# Designing a minibinder against dimethylmenaquinone methyltransferase

The target is dimethylmenaquinone methyltransferase.

Target sequence: MTFQECAEIKEILLAKREELANRLERIKDNLIGGHSADSQEQAQELENAEVMDALGNETRLELSHIAQALQKIKDDTYGICVTCDEKIPVARLKAYPFAERCIRCATAEETKSAR

Starting binder sequence: SEEERERAAARAAMERLREWMRTPVIAAARARMSPRTRRVYDRLASLGERGIPLPDRAQRLAERFLLKVMDEPVPPARLDELGRALAAV

All structures and binding outcomes described here are computed predictions, not measurements.

## Helix 4 and its surroundings

The first variant, A12E/R64N/M70P, has weaker predicted binding than the starting design. In the starting binder, M70 on helix 4 rests against target K10, E11 and L14, and R64 forms a salt bridge with target D76, while A12 makes no lasting contact. The variant cannot be placed on the target with confidence, so its own contacts are unknown. Proline lacks both methionine's reach and the backbone NH that a helix uses for hydrogen bonding, which makes M70P a reasonable suspect, though removing the charge at position 64 may also matter.

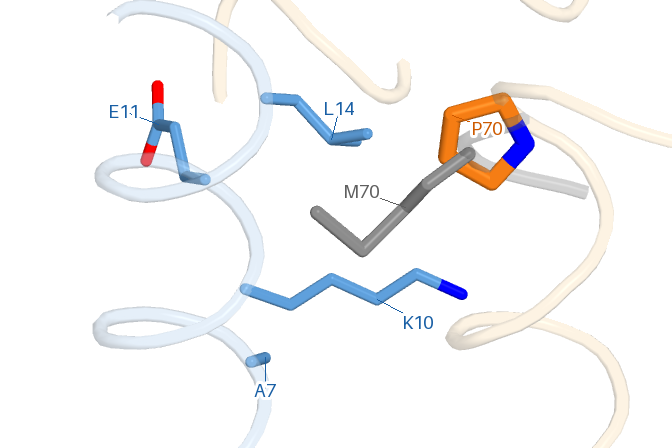
M70P is overlaid on the earlier pose beside target A7, K10, E11 and L14, with the old side chain in gray, the new one in orange and target residues in blue. Here and below, any dashes link polar atoms that lie close in one sampled model; the text follows the consensus of the predictions, so the two can differ.

W20N/L66F/D71Y also weakens predicted binding, and it yields no reliable pose. Before the change, binder W20 on helix 1 covers target F3, A7, E8 and E11, and binder L66 also touches F3. Binder D71, in the loop after helix 4, pairs with target K10 and leans on L14. Asparagine offers far less surface than tryptophan, and tyrosine cannot make aspartate's salt bridge, so lost packing and lost charge pairing are both plausible causes.

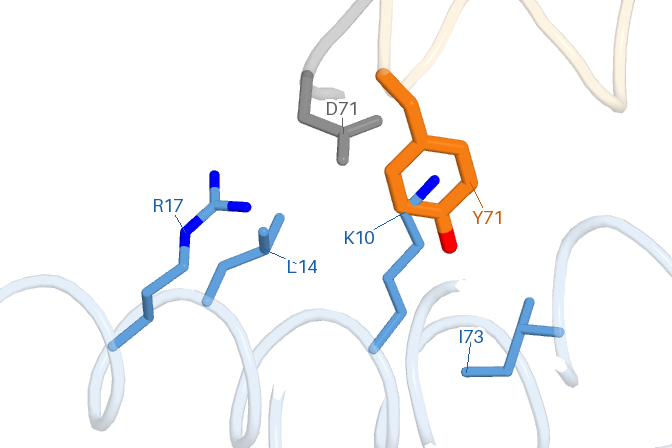
D71Y is superimposed on the earlier pose near target K10, L14, R17 and I73.

With L66W/L67W, predicted binding is again weaker, so the starting design stays. Both binder leucines contact target F3, and L67 also touches target C6 and A7 and makes a backbone hydrogen bond to K10. Where the tryptophans would sit is uncertain. Since they are hydrophobic too, the likely problem is size and shape: large, rigid rings may not fit where leucines do.

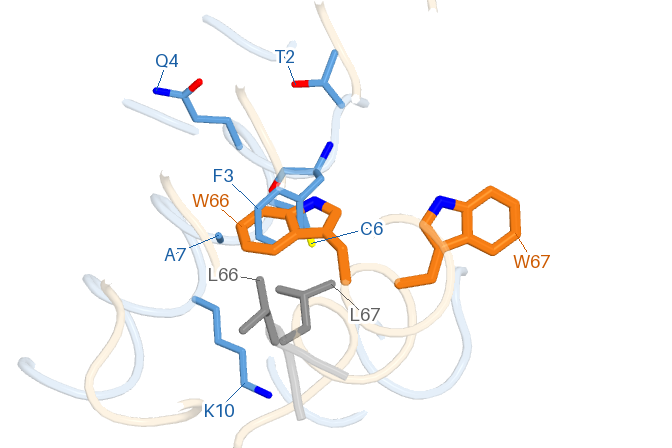
L66W and L67W are laid onto the earlier pose by target F3, C6, A7 and K10.

A12E/R16Q/K68R makes predicted binding much stronger and becomes the best design so far. The contacts do not explain the gain. Binder position 12 still has no persistent partner, and Q16 grazes target Q4 just as R16 did. Binder K68 only brushed target K10, whereas R68 lies near target K74, a meeting of positive charges that would ordinarily be unfavorable. An effect on the binder's own helices is possible, but no single substitution can take the credit.

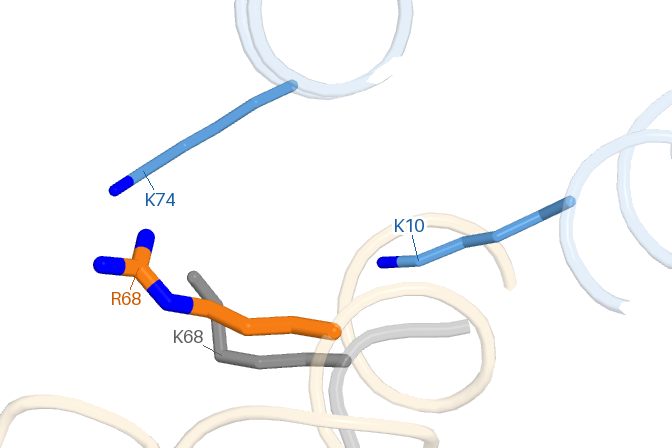
K68R is shown with target K10 and K74.

## The surface from target F3 to L14

Built on this new design, V25E/L67W/D71Q has much weaker predicted binding, with no dependable placement on the target. Binder V25 on helix 2 normally lies against target E11, so a glutamate here could bring two negative charges together. D71Q removes the charge that pairs with target K10, and L67W again puts a bulky ring where leucine meets target F3, C6 and A7. Any of these could contribute.

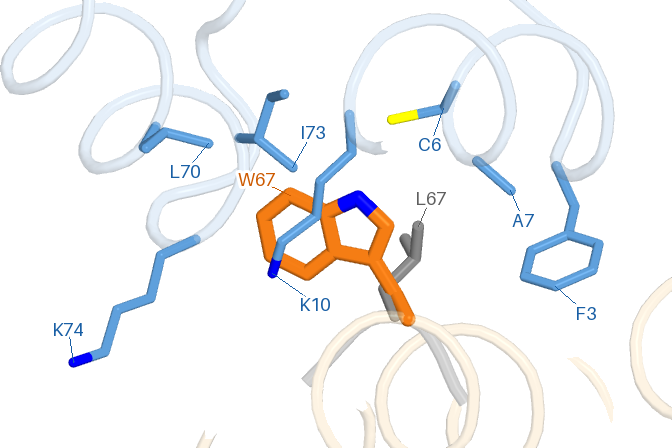
L67W is overlaid on the earlier pose among target F3, C6, A7, K10 and I73.

Predicted binding is also much weaker for W20M/E63M/D71Y. In the best design so far, binder W20 contacts target F3 and A7, binder E63 lies against F3, and binder D71 engages target K10 and L14. The variant's arrangement is too uncertain to read. Flexible methionine may be a poor replacement for the broad tryptophan ring, and position 71 has once more lost its charge.

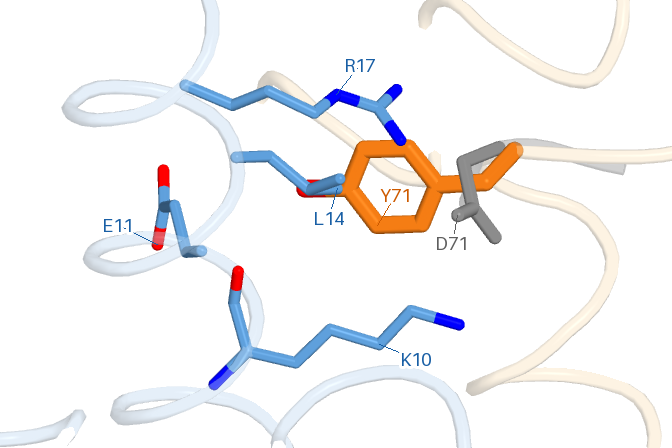
D71Y is placed on the earlier pose next to target K10, E11, L14 and R17.

V25D/E63W/L67E greatly weakens predicted binding and leaves the pose unresolved. L67E puts a carboxylate where leucine meets the nonpolar patch of target F3, C6 and A7, and burying a charge without a partner is generally costly. V25D may also repel target E11, while E63W may crowd target F3. These effects cannot be separated here.

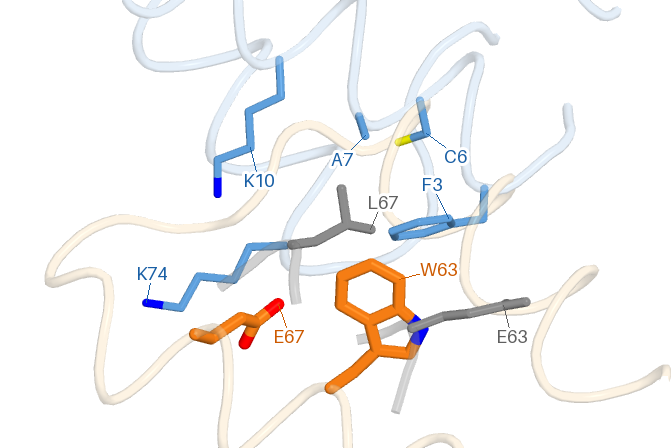
L67E and E63W are superimposed on the earlier pose with target F3, C6, A7, K10 and K74.

## Target E11 and the edges of the interface

V25R/R78D gives stronger predicted binding, and both substitutions are carried forward. Binder R25 keeps the packing that valine had against target E11 and adds a salt bridge to it. Arginine can do both because it has a hydrocarbon stem and a positive tip. The close approach of like charges between binder R68 and target K74 also disappears. The new salt bridge is an appealing explanation, but R78D, which has no stable target contact before or after, may contribute indirectly.

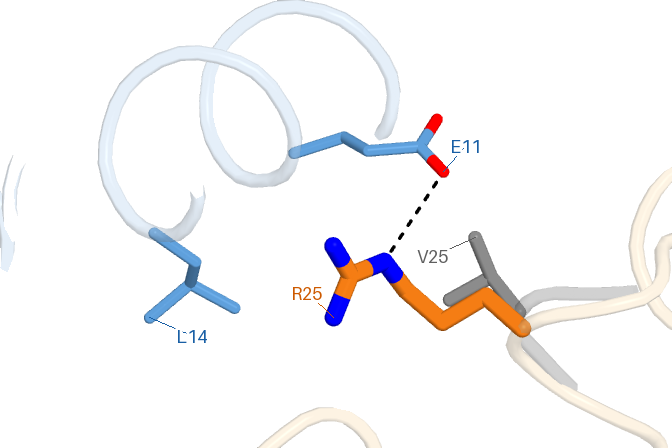
V25R is shown beside target E11 and L14.

For R18L/R25V/R36E, predicted binding is weaker than for the best design so far. Returning binder position 25 to valine keeps the packing against target E11 but gives up the salt bridge. Binder positions 18 and 36 have no regular contact with the target in either form. The salt bridge is the visible loss, although a visible change need not be the cause when other substitutions come with it.

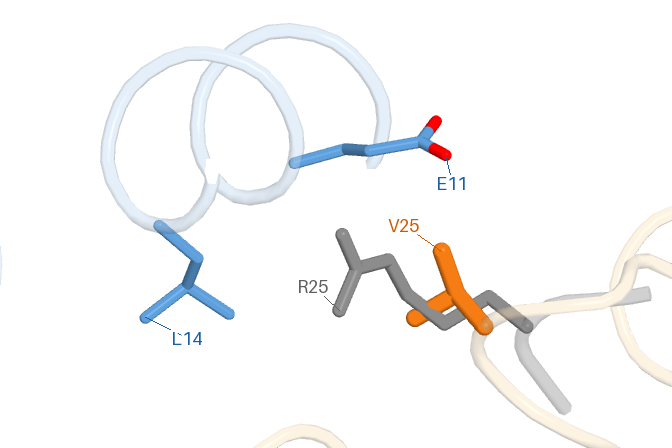
R25V appears with target E11 and L14.

R25H/R68M/D71E leads to much weaker predicted binding. Binder H25 still touches target E11, but with a hydrogen bond in place of the salt bridge. Binder R68 had been resting against target K74, and M68 loses that contact. Meanwhile, the longer binder E71 packs against target K10 and L14 and forms salt bridges with target K10 and R17. Added contacts therefore do not guarantee a better prediction: the losses may outweigh them, or the extra length may shift the loop unfavorably.

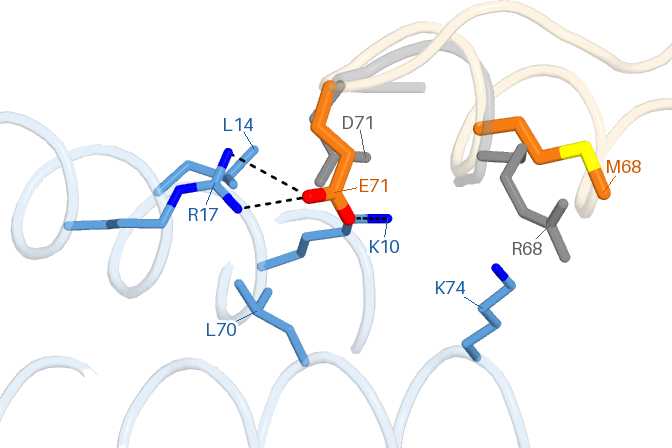
D71E and R68M are shown with target K10, L14, R17 and K74.

With E63M/R64N/M70P, predicted binding is much weaker and no trustworthy pose emerges. The replaced binder residues all touch the target: E63 at F3, R64 through a hydrogen bond to the backbone of K74, and M70 at K10, E11 and L14. R64N and M70P also came together in the first variant, so the repeat casts suspicion on the pair without distinguishing between them.

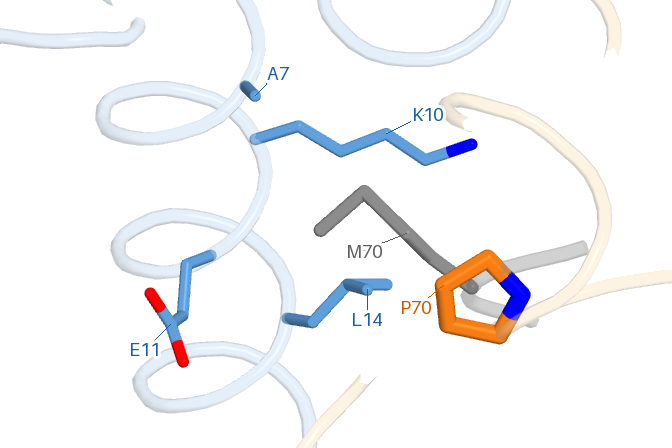
M70P is laid onto the earlier pose near target A7, K10, E11 and L14.

E2P/A28R leaves predicted binding about the same and is not kept. Neither binder position engages the target consistently, before or after. Proline is probably tolerated here because position 2 is at the very start of helix 1, where its missing backbone NH costs little.

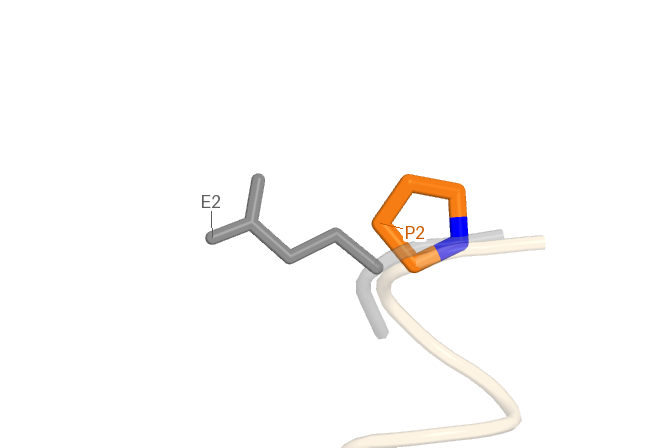
E2P is shown with no target residue close enough to be drawn.

R25V/I26M/R36E strengthens predicted binding and becomes the best design so far. Binder V25 again packs against target E11 without a salt bridge, and binder positions 26 and 36 make no lasting contact, so the contacts do not account for the gain. Compare R18L/R25V/R36E, which comes from the same parent and differs only at positions 18 and 26. The opposite outcomes suggest that I26M helps, R18L hurts, or both, perhaps through the binder's own packing. They also show that the salt bridge to target E11 is not required for stronger predicted binding.

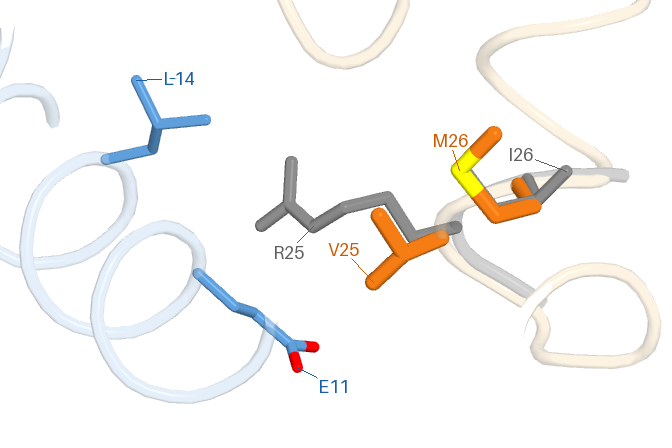
R25V and I26M are shown near target E11 and L14.

Predicted binding is essentially unchanged by Q16R/V25L, and neither substitution is carried forward. Binder Q16 skims target T2, F3 and Q4, while R16 skims only Q4. Binder L25 lies against target E11 as valine does. Both positions appear to allow some variation, and the result hints that R16Q was not the main source of the earlier large gain, although opposing effects could cancel here.

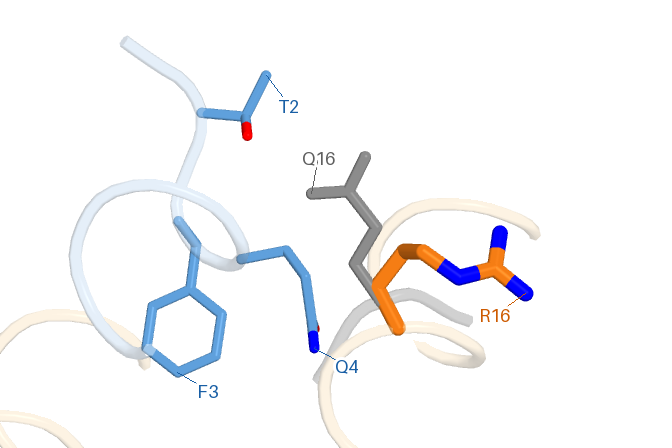
Q16R appears beside target T2, F3 and Q4.

## The hydrophobic center and the adjoining loop

L66V/L67E/D71T makes predicted binding much weaker, and its position on the target is uncertain. Valine at binder position 66 has less reach toward target F3 and is less suited to a helix than leucine. L67E again brings a charge to the patch of target F3, C6 and A7, and threonine cannot replace the salt bridge from binder D71 to target K10. Packing and charge pairing may well suffer together.

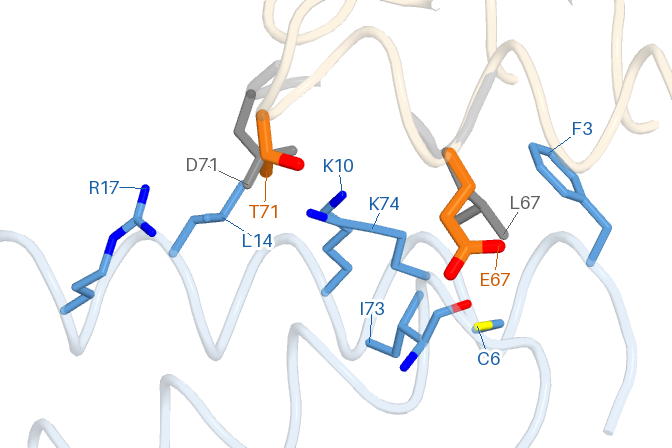
L67E and D71T are overlaid on the earlier pose with target F3, C6, K10, L14 and R17.

For L67E/M70L/E72M, predicted binding is likewise much weaker, without a reliable pose. Besides introducing the charge at position 67, this variant removes the carboxylate of binder loop residue E72, which pairs with target K74. Branched leucine may also follow the surface of target K10, E11 and L14 less closely than binder M70 does. Every variant containing L67E fares much worse, which points toward that substitution even though it is never tested alone.

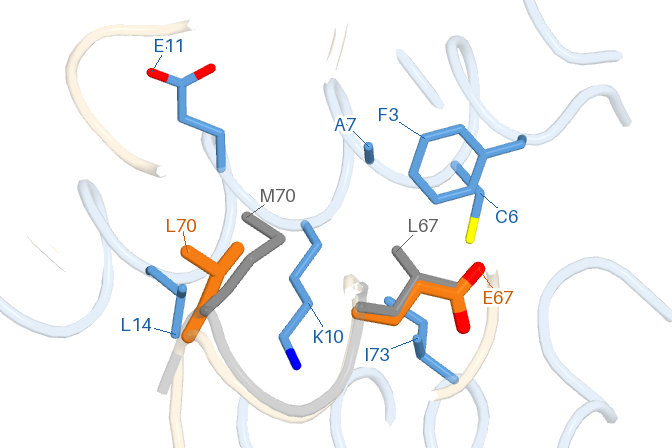
L67E and M70L are placed on the earlier pose among target F3, C6, A7, K10, E11 and L14.

W20R/D56E/M70P sharply weakens predicted binding. This time the new contacts can be read. Binder R20 touches target F3, A7 and E11, as tryptophan does, and adds a salt bridge to E11, while binder position 56 stays out of regular contact. Binder P70 merely grazes target L14, where methionine spanned K10, E11 and L14. Nearby, binder R68 loses its contact with target K74, and binder E72 switches its salt bridge from K74 to target K10. Proline plausibly disturbs the end of helix 4 and its loop, though arginine may also be a poor substitute for an aromatic ring.

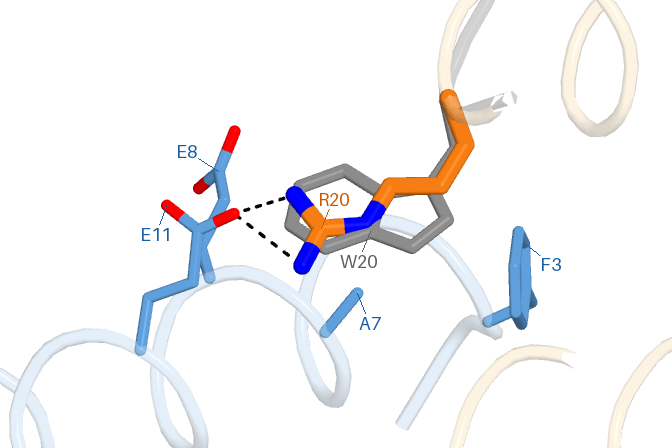
W20R is shown with target F3, A7, E8 and E11.

With E63L/L66R/L67R, predicted binding is much weaker and the complex cannot be modelled with confidence. All three original binder residues contact target F3. The arginines bring positive charge to a nonpolar patch, close to target K10, and a leucine at position 63 evidently does not compensate. Together with the L67E variants, this suggests that position 67 accepts neither sign of charge.

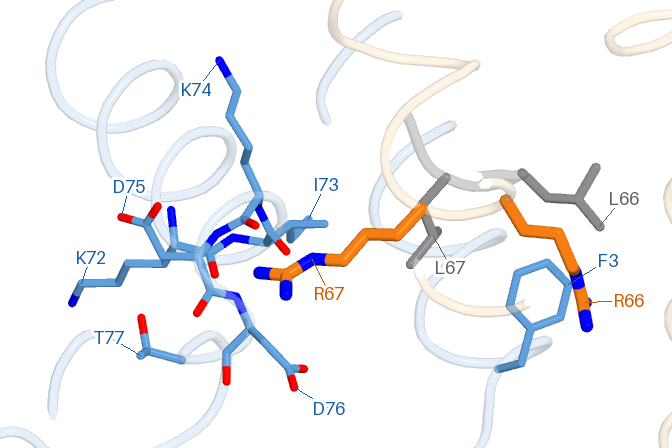
L67R and L66R are superimposed on the earlier pose by target F3, I73, K74 and D76.

## The interface as a whole

The best design overall is the one produced by R25V/I26M/R36E. It differs from the start by A12E/R16Q/I26M/R36E/K68R/R78D, with position 25 back at valine. Its predicted binding is much stronger than that of the starting design, and its interface is modelled with confidence.

Final binder sequence: SEEERERAAAREAMEQLREWMRTPVMAAARARMSPETRRVYDRLASLGERGIPLPDRAQRLAERFLLRVMDEPVPPADLDELGRALAAV

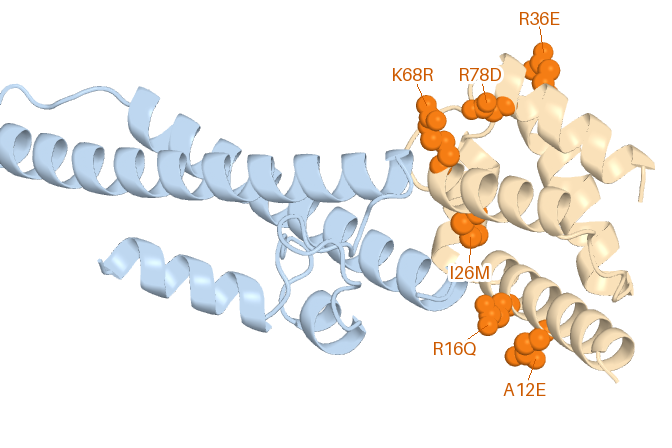
The whole final complex is shown with the target in pale blue, the binder in pale orange and the side chains that differ from the start as orange spheres.

The predictions favor a binder that covers target F3, C6 and A7 with well-fitted nonpolar surface. Binder L17, W20, E63, L66 and L67 gather around target F3, with a broad aromatic ring favored at position 20 and leucines at 66 and 67. A long, flexible methionine at binder position 70 spans target K10, E11 and L14. In the adjoining loop, the favored residues are acidic, with binder D71 pairing with target K10 and binder E72 with target K74. Opposite target E11, binder position 25 accommodates valine, leucine or arginine.

Because substitutions always come in groups, the things to avoid are inferred from patterns. The predictions disfavor charge or extra bulk at binder positions 66 and 67, proline at 70, acids at 25, and replacement of W20 or D71. They favor keeping the hydrophobic center and the acidic loop intact while varying residues at the edge of the interface and beyond it, where all the predicted gains arise.